# Fitting a minibinder to a phage tail assembly chaperone

The surface in question belongs to a phage tail assembly chaperone from Alcaligenes, possibly just one domain of the protein. It consists mainly of two helical stretches and the loop between them, where small nonpolar patches mingle with charged side chains. A 63-residue minibinder covers it with two helices. Nothing here has been measured: every structure and every outcome is a computational prediction.

Target sequence: MTDKVFSVGDINTRASADRGFDLELEYPRGKPLGVFLTVLGEHSEAVESFETERADKKAEENYEALKSGGSKARSTKEVLAENLDSAVFRVTGWRGLKEEFSKELLRTFLKNNPDFVDQVIAGSRNRGNFTLA

Starting binder: MSLKEKAYAYFEKYGLYYLKQYLEYRRKAEEDPDNYDYARKARIYYRQFQYVYNDFLYMLKKL

Predicted starting complex, target first:
């Protein structure tokens, strides 16, 4: 049994998500590559703000289209493009690659490796990756 | 047709379809776990459903 009683300030799951965690990429699944991406939690302030702004803008556009009978769901291609954009946004650094981290290189890397997009999003959503400090 | 009726029609057209597709591919993935394409398709259809549902809730809020 721990003797510690938490203070209110000791428990801040958003701060943990804001710091991010180092995700080791796997390829094939189950085989670590030694390549690490620093991934923000989905519940981080930055990711929530980014996703909320995008969702609200699209929802507003779709509502306006509804008035004229032109509302449409996103195509599969649009969903995949949005997943790539989200993964690129959530990654703030890397190690185990030769190149210095940049968002431009990251986008190309993830575009060429679609399974890594899925790994980033899954890692960002897994609350177990974002432990209390 | 009212805006409310148009919003429900939008959800019926896209939301219920994507939910049905998600459930079908989730079932296929459970029956054939070695076929990773089923699990991947299920995730995409669920995401499409989530977008449609979010837009639907936004439409209802505006009405």

The binder's first helix meets target L66, K67 and the loop from S71 to A73. Its second runs along target A59 to L66, passes R74 and continues toward V79 and N83. Each candidate is made from the running best and compared with it, and all substitutions are in the binder.

## 1. What does Y18F do in the first helix?

Y18F is predicted to be helpful and becomes the running best. Both rings rest on target A73, so the contacts do not explain the gain. Possibly a hydroxyl with no target partner is a small burden beside alanine's methyl group.

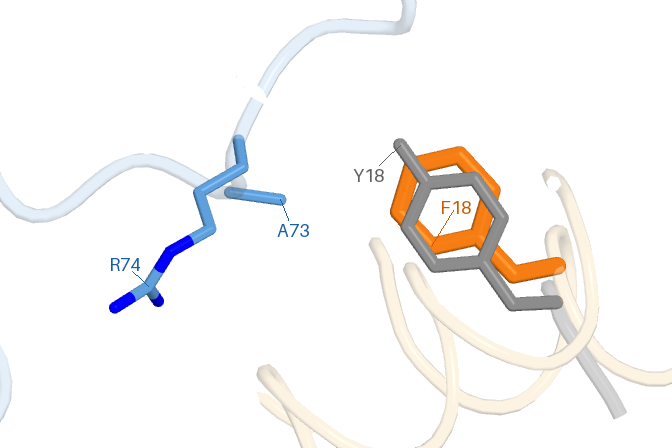
Y18F near target A73 and R74, with the old side chain in gray, the new one in orange and target residues in blue. Here and below, any dashes link polar atoms that lie close in one sampled model; a bond that most other predictions lack is treated as absent in the text.

## 2. How does N54Y affect the second helix?

N54Y is predicted to stabilize the complex, and it is carried forward. The asparagine has no lasting contact with the target, whereas tyrosine lies across target A55, D56 and A59 and hydrogen-bonds to D56. Binder Y10 loses some packing against target N62. The gain probably comes from matching this patch, with a ring for the alanines and a hydroxyl for the aspartate.

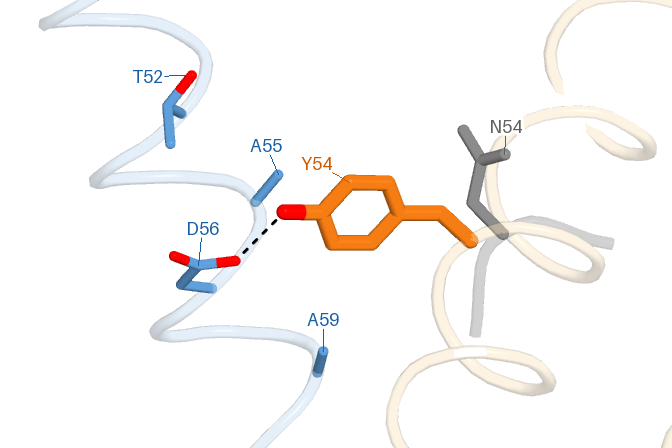
N54Y with target T52, A55, D56 and A59.

## 3. What happens with Y10I/Y54E/Y58F?

The combination is predicted to be very harmful and is dropped. The binder can no longer be placed reliably, so only the old contacts offer clues. Binder Y10 hydrogen-bonds to target N62 and the K72 backbone, Y54 to target D56, and Y58 to target E60. All these tyrosine hydroxyls disappear, and E54 would bring negative charge toward D56. No single substitution can be blamed.

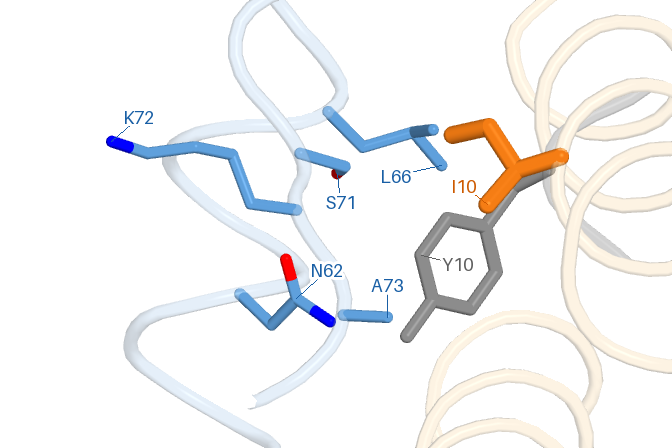
Y10I laid onto the earlier design's pose, with target N62, L66 and S71 to A73.

## 4. What does the shorter side chain of D55S change?

D55S is predicted to destabilize the complex, so aspartate stays. Binder D55 touches target A59, hydrogen-bonds to N62 and forms a salt bridge with R74. Serine retains only the bond to N62, and binder R47 now sits near the like-charged target R54. Losing the charge partner for R74 is a likely cost.

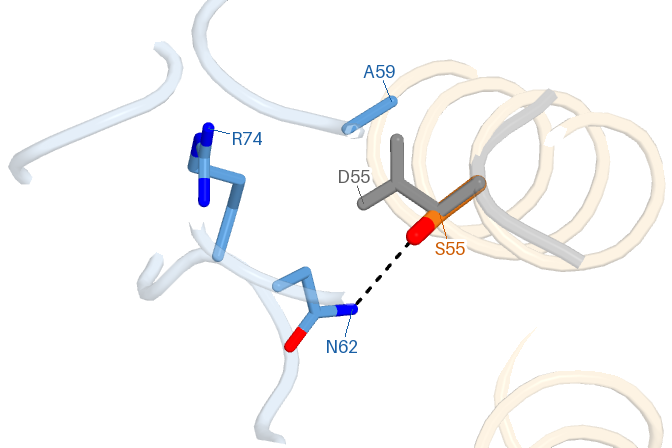
D55S with target A59, N62 and R74.

## 5. How does Y51H compare with the tyrosine?

Y51H is predicted to be harmless, but without a gain it is not adopted. Like tyrosine, histidine leans on target R74 and hydrogen-bonds to E82, though the smaller ring no longer reaches V79. That particular contact seems dispensable.

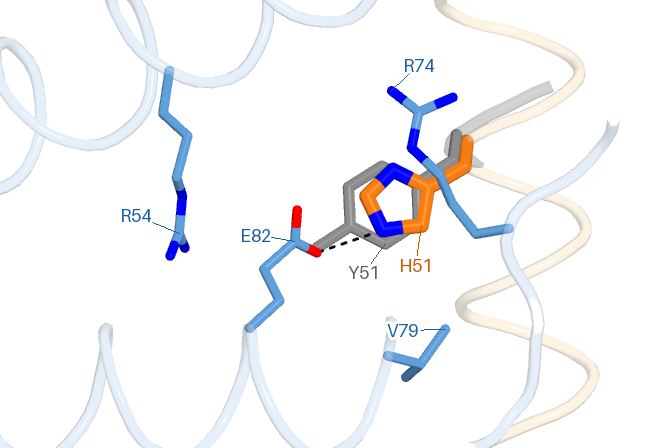
Y51H with target R54, R74, V79 and E82.

## 6. What follows from the charge reversal R40E?

The prediction for R40E is neutral, and the running best stands. In the current model, binder R40 forms a salt bridge with target D118, while glutamate finds no regular partner. The bridge apparently adds little, as is common for ion pairs exposed to water.

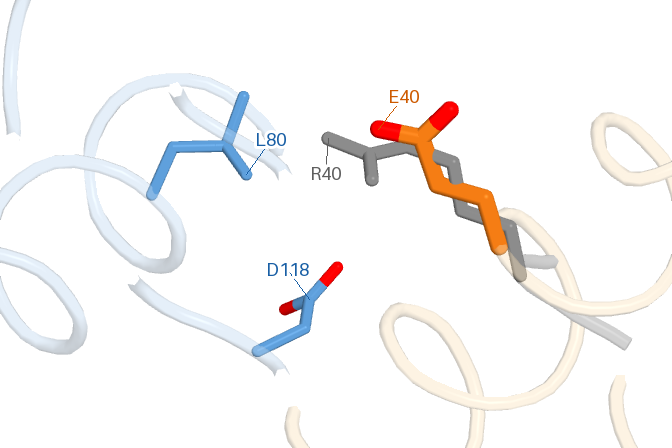
R40E with target L80 and D118.

## 7. How does L3E/Y10F/R40K fare?

This candidate is predicted to destabilize the complex severely and is discarded, with no dependable binding arrangement to inspect. Binder L3 had rested against target Y63, L66 and K67. Phenylalanine at 10 cannot make tyrosine's hydrogen bonds to target N62 and the K72 backbone. R40K is an unlikely culprit, since that position tolerates even a charge reversal, but the effects cannot be separated here.

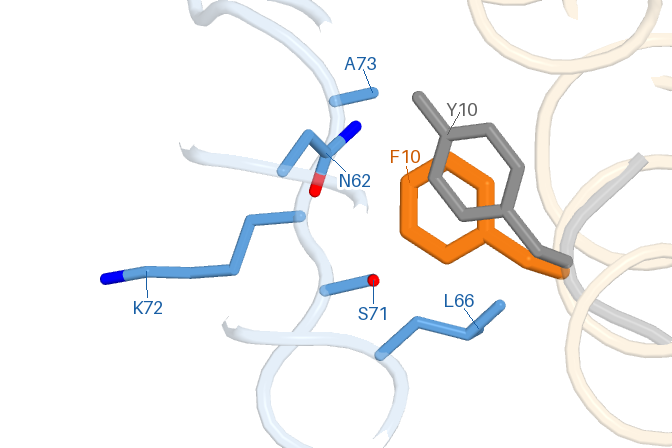
Y10F laid onto the earlier design's pose, with target N62, L66 and S71 to A73.

## 8. What does a large ring do in R43W?

R43W is predicted to be harmless, with no advantage, so arginine remains. The salt bridge from binder R43 to target D118 gives way to tryptophan lying against target I121 and R125. Either the two interactions are worth about the same, or this edge of the site matters little.

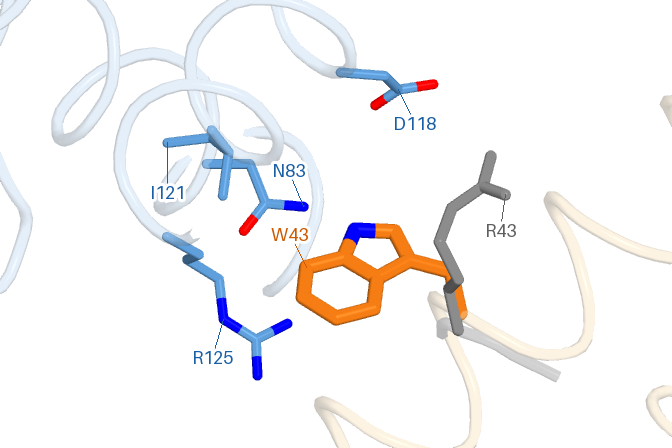
R43W with target N83, D118, I121 and R125.

## 9. What is the effect of R47Q/Q50E/L63A?

Together these substitutions are predicted to be helpful, giving a new running best. In the preceding model, binder R47 touches only target V79, and glutamine keeps that contact while adding a hydrogen bond to N83. Binder position 50 stays clear of the target, and the terminal residue only grazes target Y63, before and after. Elsewhere, the backbone of binder K62 gains a hydrogen bond to target Y63, and binder L3 slips off target L66.

A neutral amide may suit a region where the starting R47 lay near target R90 and R125, but the credit belongs to the set.

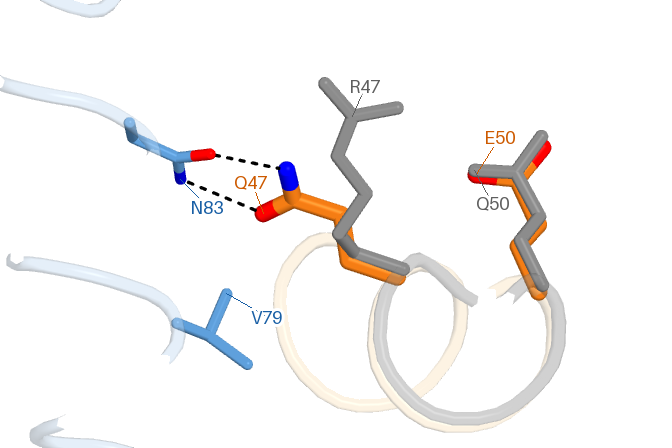
R47Q and Q50E with target V79 and N83.

## 10. Does Y51H behave differently alongside Q47?

Y51H is again predicted to be harmless and is again left out. Histidine preserves the contact with target R74 and the hydrogen bond to E82. This time both it and binder I44 let go of target V79, at no evident cost.

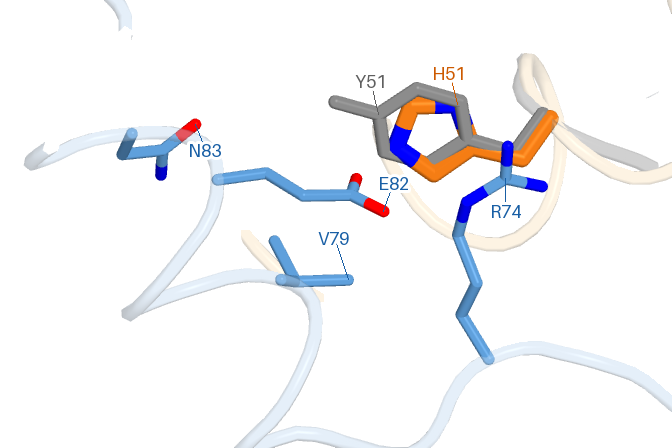
Y51H with target R74, V79, E82 and N83.

## 11. How does the interface respond to Q48Y?

Q48Y is predicted to be harmful, so glutamine is retained. Binder Q48 hydrogen-bonds to the backbone of target R74. Tyrosine instead bonds to target T76 and sits against T76 and V79. Binder R43 gains packing with target D118, but binder Y10 loses its bond to the K72 backbone, L3 leaves target Y63, and I44 leaves target T76. The bulkier ring may shift the binder, trading its hold on the loop backbone for less useful contacts.

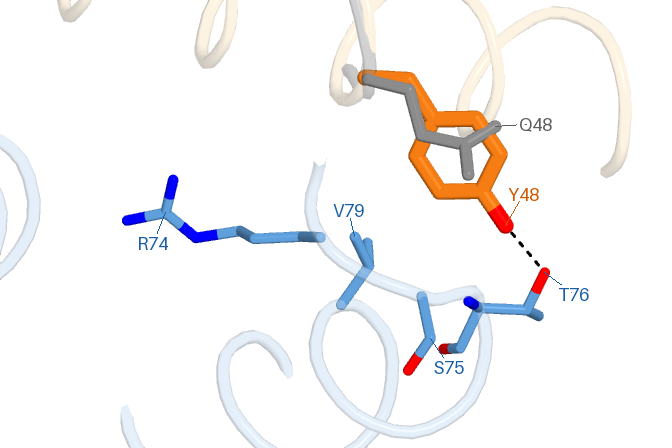
Q48Y with target R74, S75, T76 and V79.

## 12. What comes of combining K6L/R43W/Y51H?

The trio is predicted to leave stability essentially unchanged and is not kept. Leucine at 6 touches target L66 just as lysine does, while W43 and H51 repeat their earlier contacts. Binder Y36 also comes to lie against target R29 and hydrogen-bonds to R29 and D118. Extra contacts at this edge evidently need not improve the prediction.

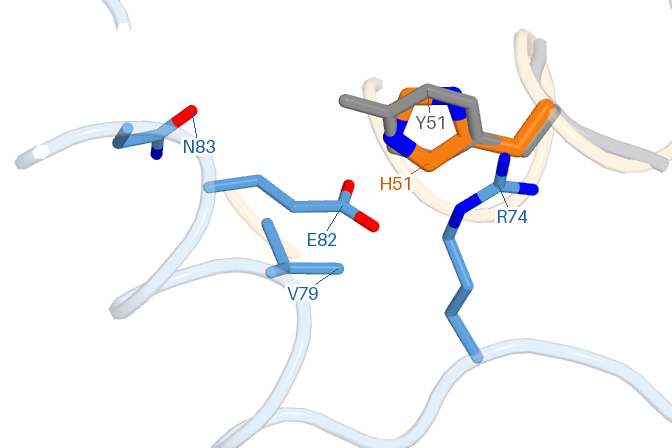
Y51H with target R74, V79, E82 and N83.

## 13. And what about K6L/Y25W/Y51H?

This set is also predicted to be harmless, leaving the running best in place. Binder L6 still meets target L66, and neither ring at 25 engages the target consistently. Binder H51 loses target V79 but now hydrogen-bonds to R74 as well as E82. At position 6, the hydrocarbon portion of either side chain may be all that L66 needs.

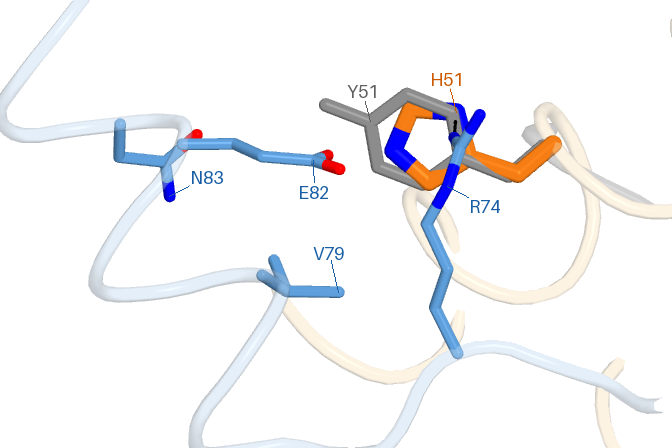
Y51H with target R74, V79, E82 and N83.

## 14. What does L3E do by itself?

Alone, L3E is predicted to be harmless, though it earns no place in the design. Glutamate keeps leucine's contacts with target Y63 and K67 and adds a hydrogen bond to Y63. This turns suspicion for candidate 7 toward Y10F, although the background has changed since then.

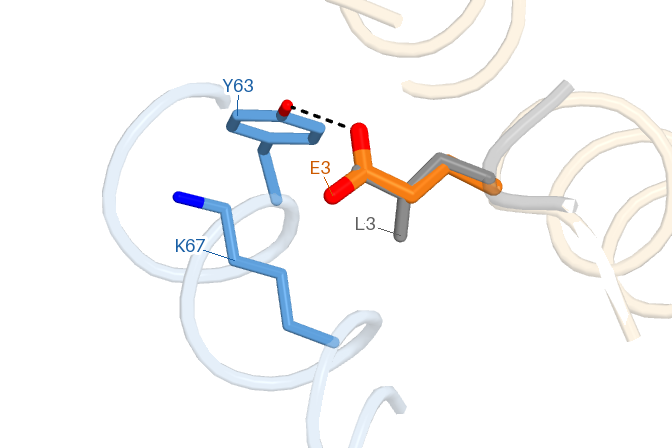
L3E with target Y63 and K67.

## 15. How does V52W sit beside the target loop?

V52W is predicted to destabilize the complex strongly and is rejected. Binder V52 only brushes target A73, while tryptophan presses against both K72 and A73. Binder Q48 gains contact with target V79, but Y10 and Y14 both lose target K72, including Y10's hydrogen bond to its backbone. The large ring appears to crowd the loop away from the first helix, so a lightly contacting residue does not necessarily signal spare room.

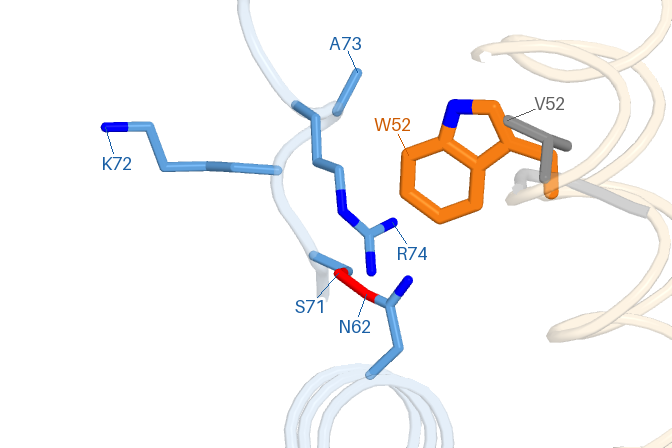
V52W with target N62 and S71 to R74.

## 16. What results from Y10F/F18L/M59E?

The prediction is that this set is very harmful, and it goes no further. No trustworthy model of the complex emerges. Binder position 10 again loses its hydroxyl, and the ring against target A73 becomes a leucine. M59E would also put a charge where methionine nestles among target N62, Y63 and L66, a largely nonpolar setting. Any of these could contribute.

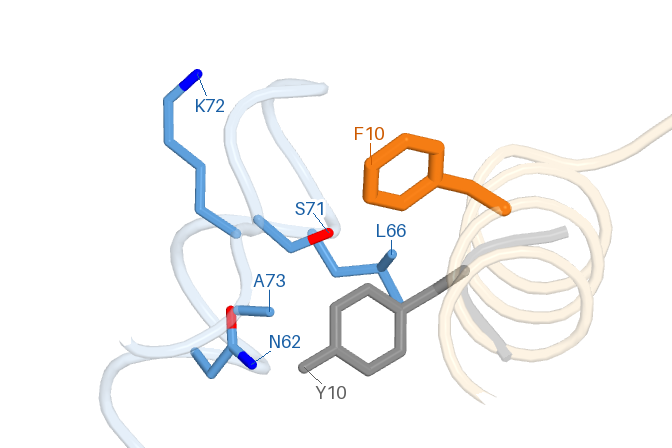
Y10F laid onto the earlier design's pose, with target N62, L66 and S71 to A73.

## 17. What does Y36W do at the edge of the site?

Y36W is predicted to have no appreciable effect, so tyrosine stays. In the running best, binder Y36 has no persistent target partner, whereas tryptophan reaches target R29. Aromatic rings often pair well with arginine, but this contact seems too peripheral to matter.

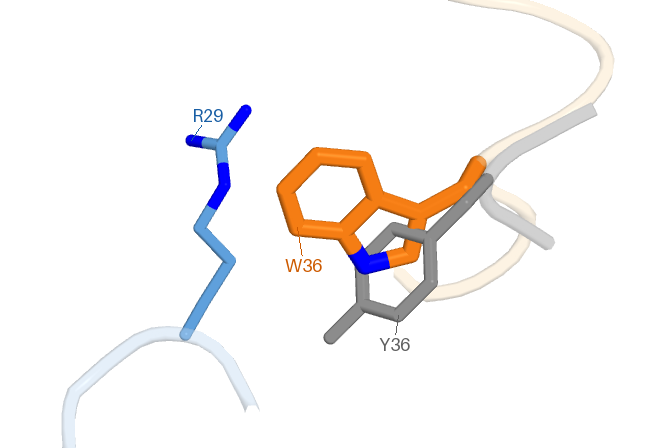
Y36W with target R29.

## 18. How does L3E/Y14R/Y54R turn out?

The combination is predicted to be severely harmful and is set aside, with the binder's placement left uncertain. Since L3E alone is tolerated on this background, the arginines are the likelier cause. Y14R replaces a ring lying on target K72 and A73 with a charge that K72 could repel. Y54R might pair with target D56, but gives up the ring covering target A55 and A59. Their shares of the loss are unknown.

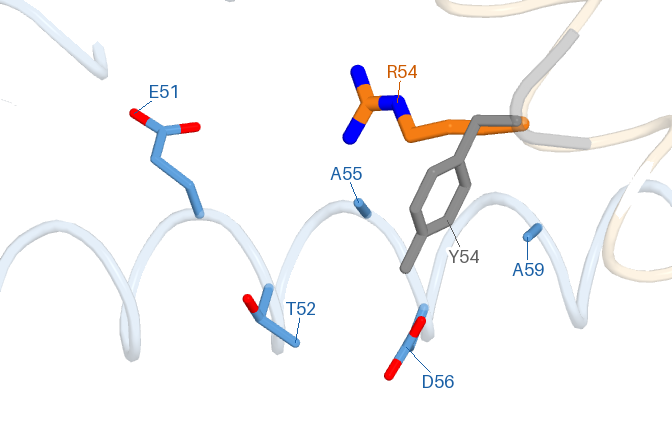
Y54R laid onto the earlier design's pose, with target E51, T52, A55, D56 and A59.

## What this target wants from a binder

The best design is candidate 9, which carries Y18F/R47Q/Q50E/N54Y/L63A. It is predicted to form a far more favorable complex than the starting binder, with a confidently modelled interface.

Final binder: MSLKEKAYAYFEKYGLYFLKQYLEYRRKAEEDPDNYDYARKARIYYQQFEYVYYDFLYMLKKA

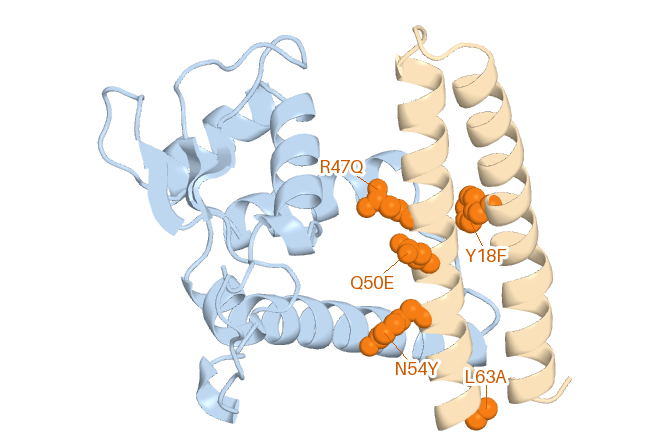
The final complex, with the target in pale blue, the binder in pale orange and side chains that differ from the start as orange spheres.

Along the target's helices, the predictions favor tyrosine at binder position 54, covering target A55 and A59 while bonding to D56, and aspartate at 55 to pair with target R74. Binder Y58 and M59 complete the contact around target Y63, though neither was varied alone. Position 51 accepts tyrosine or histidine, both of which reach target R74 and E82. Glutamine at 47, facing target N83, is favored as part of its set.

At the target loop, the predictions favor phenylalanine at binder position 18, a small residue such as valine at 52, and glutamine at 48 to hold the R74 backbone. Binder Y10 and Y14 are best left in place. Every candidate that replaces either fares far worse, although always with other substitutions present.

The edges are more forgiving: binder positions 3, 6, 36, 40 and 43 each accept a change without predicted gain or loss. What the predictions disfavor is bulk at 48 or 52, loss of the acid at 55, and combinations that strip away the hydroxyls and rings gripping the target's loop and adjoining helix.